Side-chain edits in a minibinder designed against a YCII-related domain

Target, a YCII-related domain-containing protein from Corynebacterium poyangense: MSMSLFAVQYFYEGSPQEMAEIRPVHVEFLRGLHESGILKVSGPADGGISALLIFEAESKDYLKDILNQDPFWKSGFIKERPIREWNPAFGNIG

Starting design, a 93-residue minibinder: SFLKAVVELLSAFKKRKAKKLVKEQASFLQTIINPLAGMAARGEELTFRQADAIIKLLGREFKRQSPEGAELAKELKAEYEEVKAEEEAKANQ

Backbone model:
């Protein structure tokens, strides 16, 4: 079993009202990933105009396929979604 | 509840349209159904605007994912509007 950590940042673009309408299924999508162990931690960043998320997955391509199903991604509310393999040196989160 | 009715609609639609839905459409539909079912199990609700937006998103994705998607989107919207109208009538009693 070969798993890696990935740091992903969401940069949002979209009307606040339209995003709020889809947010319930977006939040539940992420909750499901957290419950399954794929999403380790996430939260709003930059005052809410972006989010930082840490995932554990077997590869970047596998993670992309999962994240392409996010209702926010499908709706076009995520303008950019840089994904970087991450090798933490110090610390713990949560 | 309205949310439970929406979950039942989407689940039944997926089953009835199994032959017409391509894998990508069926997969995304399930990706929407599961969250909503979890919300329903916790006693949560959707507003009509939230449900409208979710149905619109499903329709748009159906259209993108196969040539038959426009017909699927139209059928889903029609069935949803029946469910919504029934729930609106209850809410106005």
């Amino acid at each position: 079993m070969s798993m890696s950590l990935f740091a992903v940042q969401y940069f949002y673009e979209g009307s606040p009202q339209e995003m709020a309408e889809i947010r319930p299924v977006h939040v539940e999508f992420l909750r499901g990933l957290h419950e399954s162990g794929i999403l380790k931690v996430s939260g709003p960043a930059d005052g809410g105009i972006s989010a930082l998320l840490i995932f554990e997955a077997e590869s970047k391509d596998y993670l992309k396929d999962i994240l392409n199903q996010d209702p926010f991604w499908k709706s076009g509310f995520i303008k950019e979604r840089p994904i970087r393999e991450w090798n933490p040196a110090f610390g713990n989160i949560g | 509840s309205f949310l439970k009715a929406v979950v039942e609609l989407l689940s039944a639609f997926k089953k009835r349209k199994a032959k017409k839905l391509v894998k990508e459409q069926a997969s995304f539909l399930q990706t929407i159904i599961n969250p909503l079912a979890g919300m329903a199990a916790r006693g949560e609700e959707l507003t009509f605007r939230q449900a409208d937006a979710i149905i619109k998103l499903l329709g748009r994705e159906f259209k993108r994912q196969s040539p038959e998607g426009a017909e699927l989107a139209k059928e889903l919207k029609a069935e949803y509007e029946e469910v919504k109208a029934e729930e609106e009538a209850k809410a106005n009693q």

The site was helical, with the target's nonpolar Ile22, Pro24, Val25, Phe29 and Pro71 lying among its charged Glu21, Glu28, Arg31 and Lys74. The binder met it with helices 2 and 3. All structures and binding outcomes described here were computed by structure prediction, not measured. Each variant was made from, and compared with, the current lead, initially the starting design.

1. M39G/A53M ranked far lower. The binder's Met39 had rested on the target's Pro24 and Glu28, and Ala53 against the target's Glu21 and Ile22. Glycine removes a side chain and destabilizes helices, while methionine may have crowded the space that alanine occupied. The variant could not be placed reliably, so both explanations remained inferences.

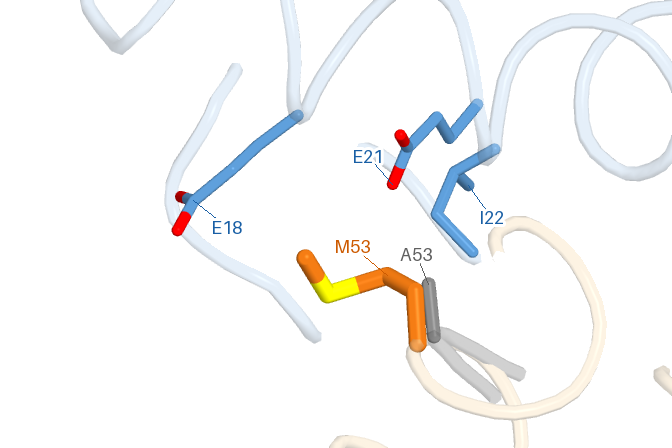
A53M beside target Glu18, Glu21 and Ile22, with the old side chain in gray, the new one in orange and target residues in blue. Throughout, dashed lines are the polar contacts of just the one model drawn; some don't hold up in repeat predictions, and the text doesn't count them.

2. I32S/R60H was predicted to bind much more weakly. In helix 2, Ile32 had covered the target's Val25, and in helix 3, Arg60 had hydrogen-bonded to the backbone of the target's Lys74. Serine offers little nonpolar surface and histidine lacks arginine's reach, but no dependable complex emerged to show which mattered.

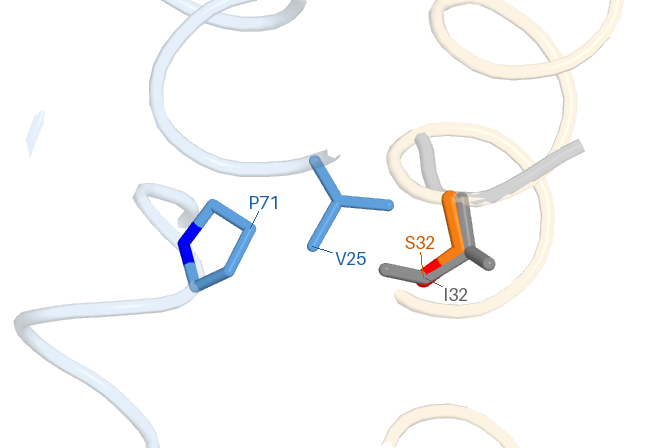
I32S with target Val25 and Pro71.

3. With R42L/L46F, predicted affinity decreased sharply. Arg42, in helix 2, had formed a salt bridge with the target's Glu28 while lying near the like-charged Arg31. Leucine made no lasting contact, and phenylalanine at loop position 46 lost leucine's light touch on the target's Pro24. Binder Ile32 newly reached target Pro71. These modest changes did not clearly account for so large a decline.

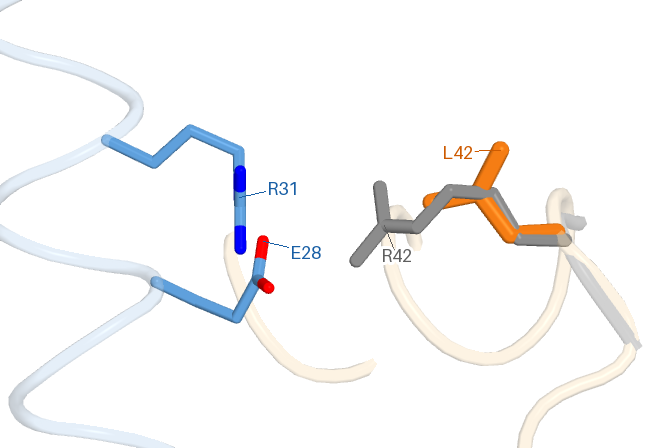
R42L with target Glu28 and Arg31.

4. R42V/E61R was predicted to be strongly deleterious, and its binding mode was uncertain. The edits removed the binder's partners in salt bridges to the target's Glu28 and Lys74, respectively. Arginine at 61 would also bring positive charge toward that lysine, a plausible source of repulsion.

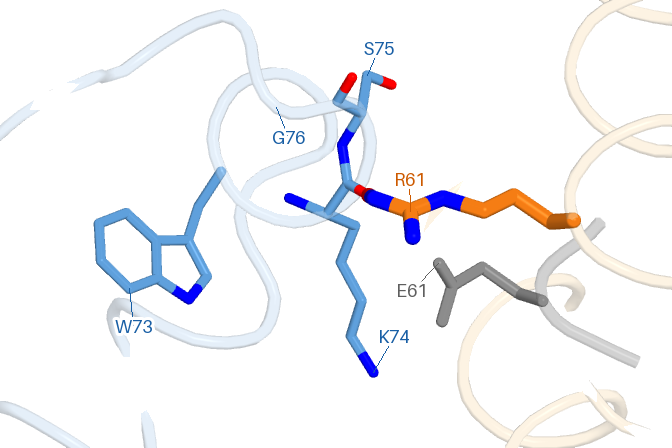
E61R with target Trp73, Lys74, Ser75 and Gly76.

5. E24H/Q50H ranked far below the current lead. The binder's Glu24 had only grazed the target's Lys74, whereas Gln50 had lain against the target's Glu21. A rigid ring might fit poorly in place of these flexible side chains, but without a trustworthy model the cause was unclear.

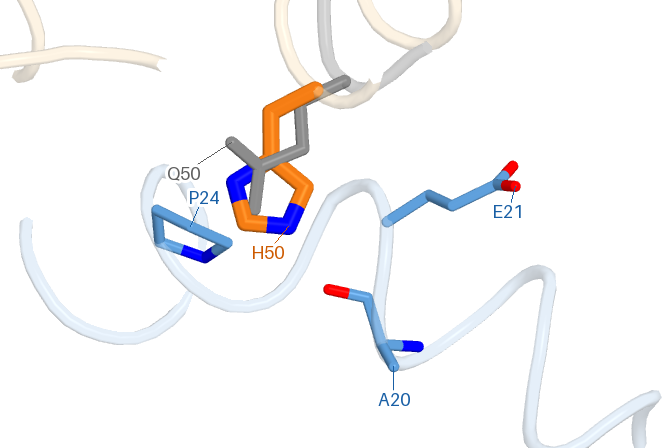
Q50H with target Ala20, Glu21 and Pro24.

6. I32W/L46A/L57E was predicted to diminish binding. Tryptophan at 32 spread from the target's Val25 onto Ile22 and Pro71, while alanine at 46 was out of contact. Leu57, in helix 3, had nestled among the target's Ile22, Pro71, Lys74 and Ser75; glutamate gave up this packing and approached the like-charged Glu18. Target Val25 also lost binder Ile54 but gained Pro35 and Met39. The loss of leucine's nonpolar packing may have outweighed the gains.

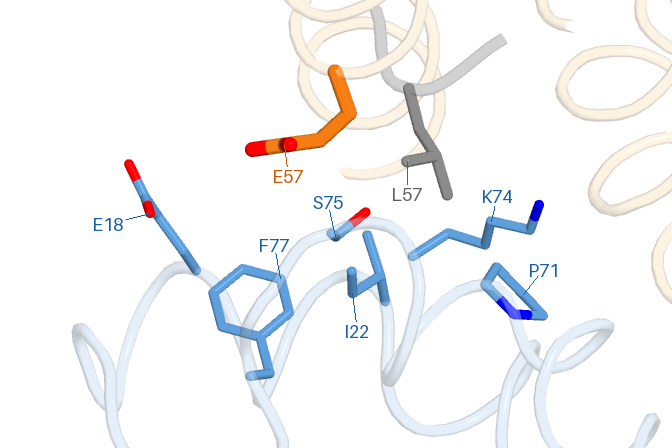
L57E with target Glu18, Ile22, Pro71, Lys74, Ser75 and Phe77.

7. E45T/E82K was predicted to be neutral and was not retained. Neither loop position 45 nor position 82 in helix 4 engaged the target steadily, before or after, which probably explained the tolerance. Binder Arg64 no longer lay near target Lys74, without evident benefit.

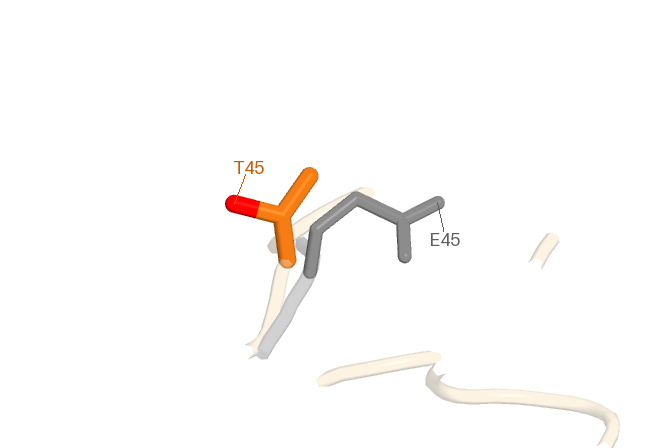
E45T, with no target residue near enough to be drawn.

8. P35K/R60D was predicted to diminish binding greatly, leaving no credible docked arrangement. Pro35, in helix 2, had touched the target's Glu28, and lysine may have been hard to accommodate there. Aspartate at 60 could not donate arginine's hydrogen bond to the target's backbone. The two effects could not be separated.

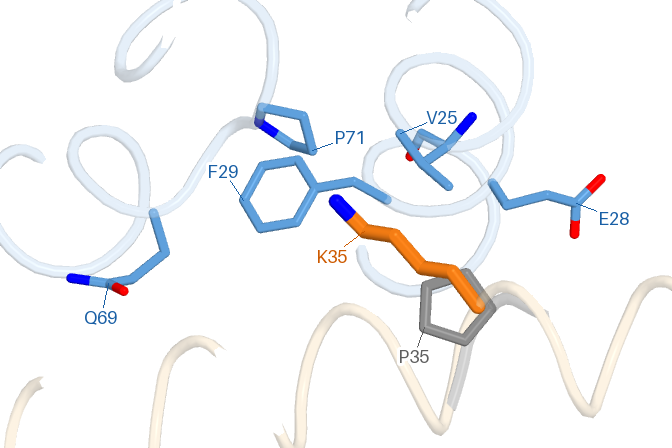
P35K, with the variant laid onto the earlier design's pose, beside target Val25, Glu28, Phe29, Gln69 and Pro71.

9. E44Q/E45T was predicted to bind more tightly and became the current lead. The binder's loop residue Glu44 had sat near the target's Glu28, pairing negative with negative. Glutamine kept a similar shape without the charge and only brushed Glu28. Thr45 remained out of contact and had been part of neutral variant 7, so relief of repulsion at 44 was the likelier cause.

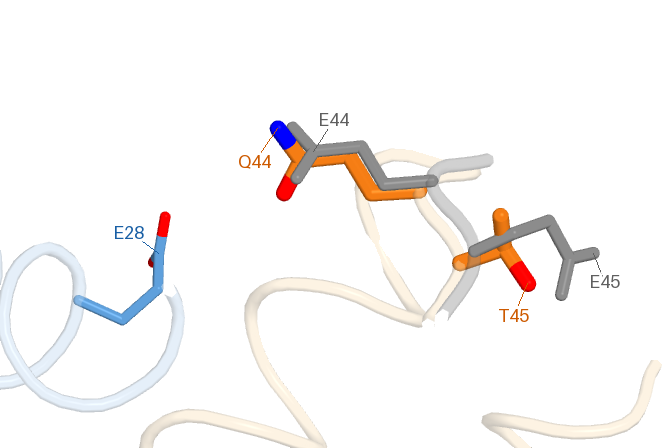
E44Q and E45T with target Glu28.

10. L36Y/A53L/R60H ranked much lower, with no well-defined complex. Leu36 had packed against the target's Val25 and Ala53 against Glu21 and Ile22, so larger residues may have held the helices off the surface. Histidine also replaced Arg60, which had contacted the target's Lys74 backbone and Ser75. As in variant 1, crowding at 53 was possible but unproven.

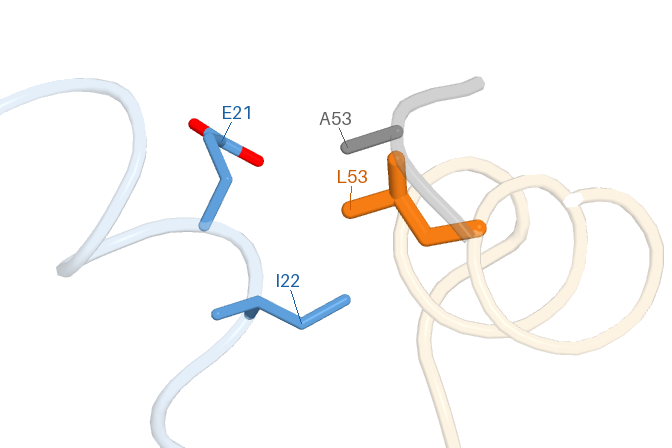
A53L with target Glu21 and Ile22.

11. R42S/E61D/R64K left predicted affinity essentially unchanged and was set aside. Aspartate at 61 kept the salt bridge to the target's Lys74, though not the packing, and Lys64 avoided the like-charge approach that Arg64 had made to it. Ser42 lost both the bridge to target Glu28 and the proximity to Arg31, while binder Arg60 let go of Lys74 and Ser75. Gains and losses may have cancelled, but the Arg42 bridge appeared dispensable here.

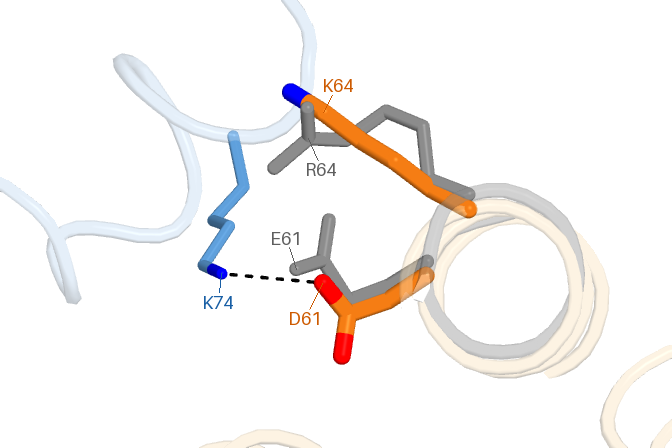
E61D and R64K with target Lys74.

12. Predicted affinity decreased with Q44E/I55F. Glutamate at 44 restored the negative charge beside the target's Glu28, and binder Arg60 lost its packing on target Ser75. Position 55, in helix 3, had no stable target contact as either residue. The result supported the interpretation of variant 9, although phenylalanine could have disturbed the binder itself.

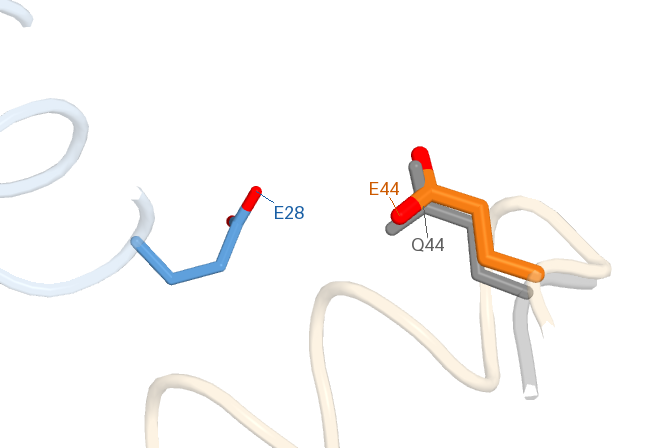
Q44E with target Glu28.

13. P35E/Q50E was predicted to boost binding, and both edits were carried forward. Where proline had touched only the target's Glu28, glutamate at 35 also lay across Val25, Phe29 and Pro71. Glu50 kept the contact with target Glu21 and added Pro24, while binder Thr31 left target Phe29. Broader packing, or a more regular helix without proline, may have offset the added charge near acidic target residues.

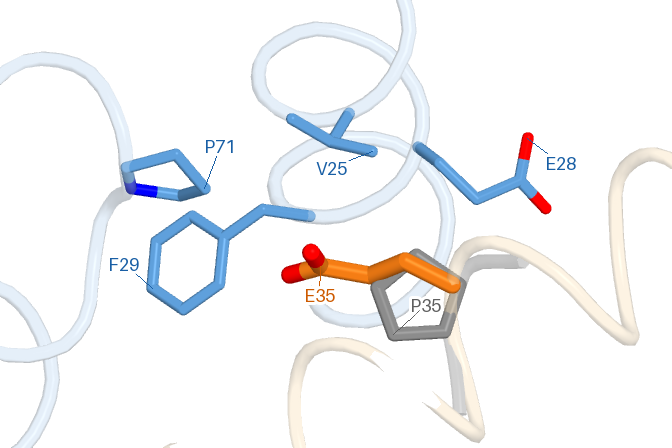
P35E with target Val25, Glu28, Phe29 and Pro71.

14. E35V/R42Y/R64Y ranked far lower, and the binder shifted on the target. Val35 retained the target's Val25, Phe29 and Pro71 but not Glu28. Tyr42 exchanged the salt bridge to Glu28 for a hydrogen bond to the Glu21 backbone and packing on Ile22, and Tyr64 reached the target's Met1 and Met3. Binder Leu36, Met39 and Glu50 lost target Val25, Pro24 and Glu21, respectively. The new aromatic contacts seemingly did not compensate.

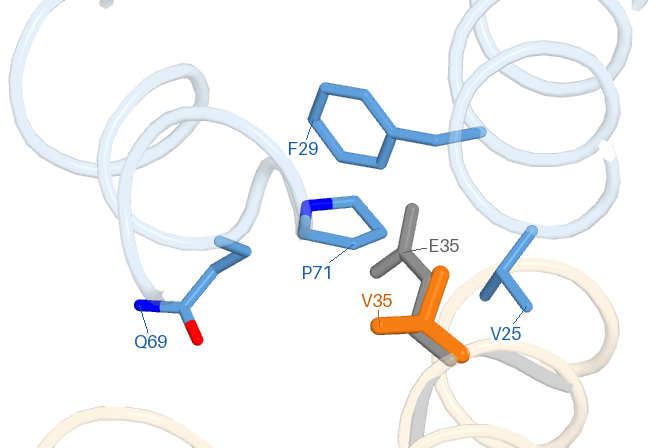
E35V, with the old binder laid onto the new pose, beside target Val25, Phe29, Gln69 and Pro71.

15. R49M/R60K ranked about level with the current lead, which was kept. Both residues at position 49, in helix 3, merely skimmed the target's Gln17 and Glu21. Lys60 lost arginine's hydrogen bonds to the backbone of target Lys74 and Ser75, while binder Phe28 gained target Pro71. Those bonds therefore seemed inessential, at least with a long, positive side chain in place.

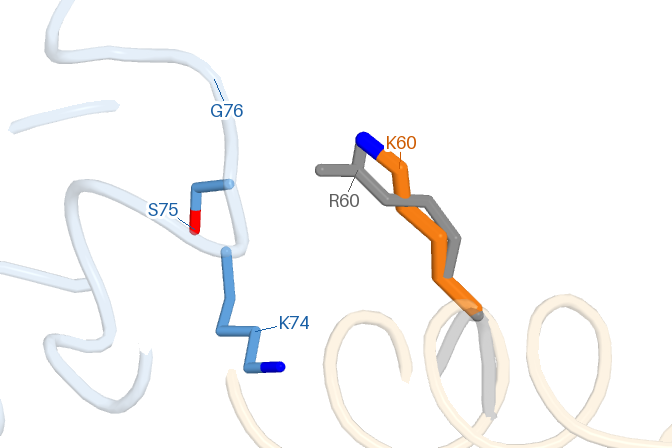
R60K with target Lys74, Ser75 and Gly76.

16. With E35A/E50Q/E88Q, predicted affinity increased, and the variant became the current lead. Ala35 touched only the target's Val25, Gln50 reverted to packing on Glu21 alone, and position 88, in helix 4, stayed out of contact. Binder Phe28 gained a backbone hydrogen bond to target Gln69 and packing on Pro71, and Thr31 regained target Phe29, although Ala53 lost Ile22 and Arg60 its packing on Ser75. Small, helix-favoring alanine may have let helix 2 settle, and removing charge near target Glu21 and Glu28 may also have helped.

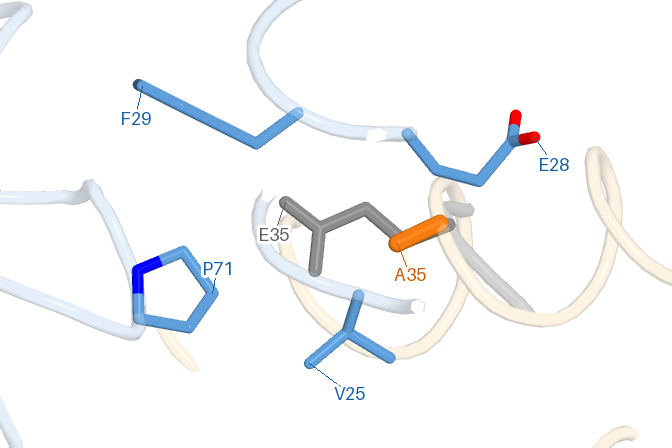
E35A with target Val25, Glu28, Phe29 and Pro71.

Variant 16 was the best design overall. It differed from the start by P35A/E44Q/E45T/E88Q, ranked far higher, and had a confidently predicted interface.

Final design: SFLKAVVELLSAFKKRKAKKLVKEQASFLQTIINALAGMAARGQTLTFRQADAIIKLLGREFKRQSPEGAELAKELKAEYEEVKAEEQAKANQ

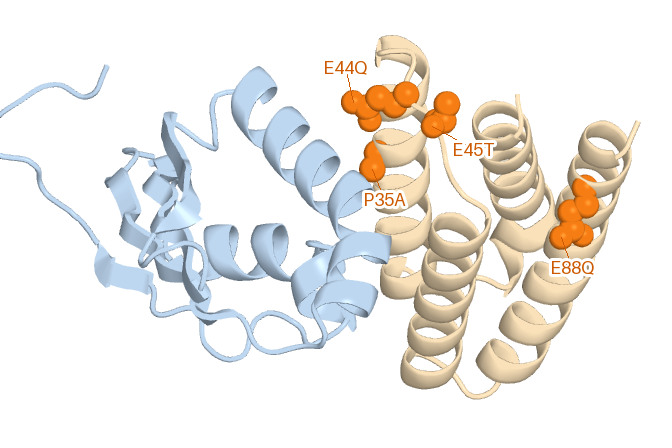
The whole final complex, with the target in pale blue, the binder in pale orange and side chains that differ from the start as orange spheres.

The predictions favored a largely nonpolar center: binder Ile32, Ala35, Leu36 and Ile54 around the target's Val25, Met39 over Pro24 and Glu28, Phe28 and Leu57 against Pro71 and Lys74, and Thr31 on Phe29 and Gln69. At the rim, they favored an acidic residue at 61 for the target's Lys74, and neutral glutamine at 44 near Glu28 and, less certainly, at 50 near Glu21. Binder Arg42 finally bridged the target's Glu28 and Glu35, but it and Arg60 could each be replaced in some settings. The changes to avoid, all inferred from combined edits, were bulk at 36 or 53, loss of nonpolar side chains at 32, 39 or 57, negative charge at 44, positive charge at 35 or 61, and histidine or aspartate at 60.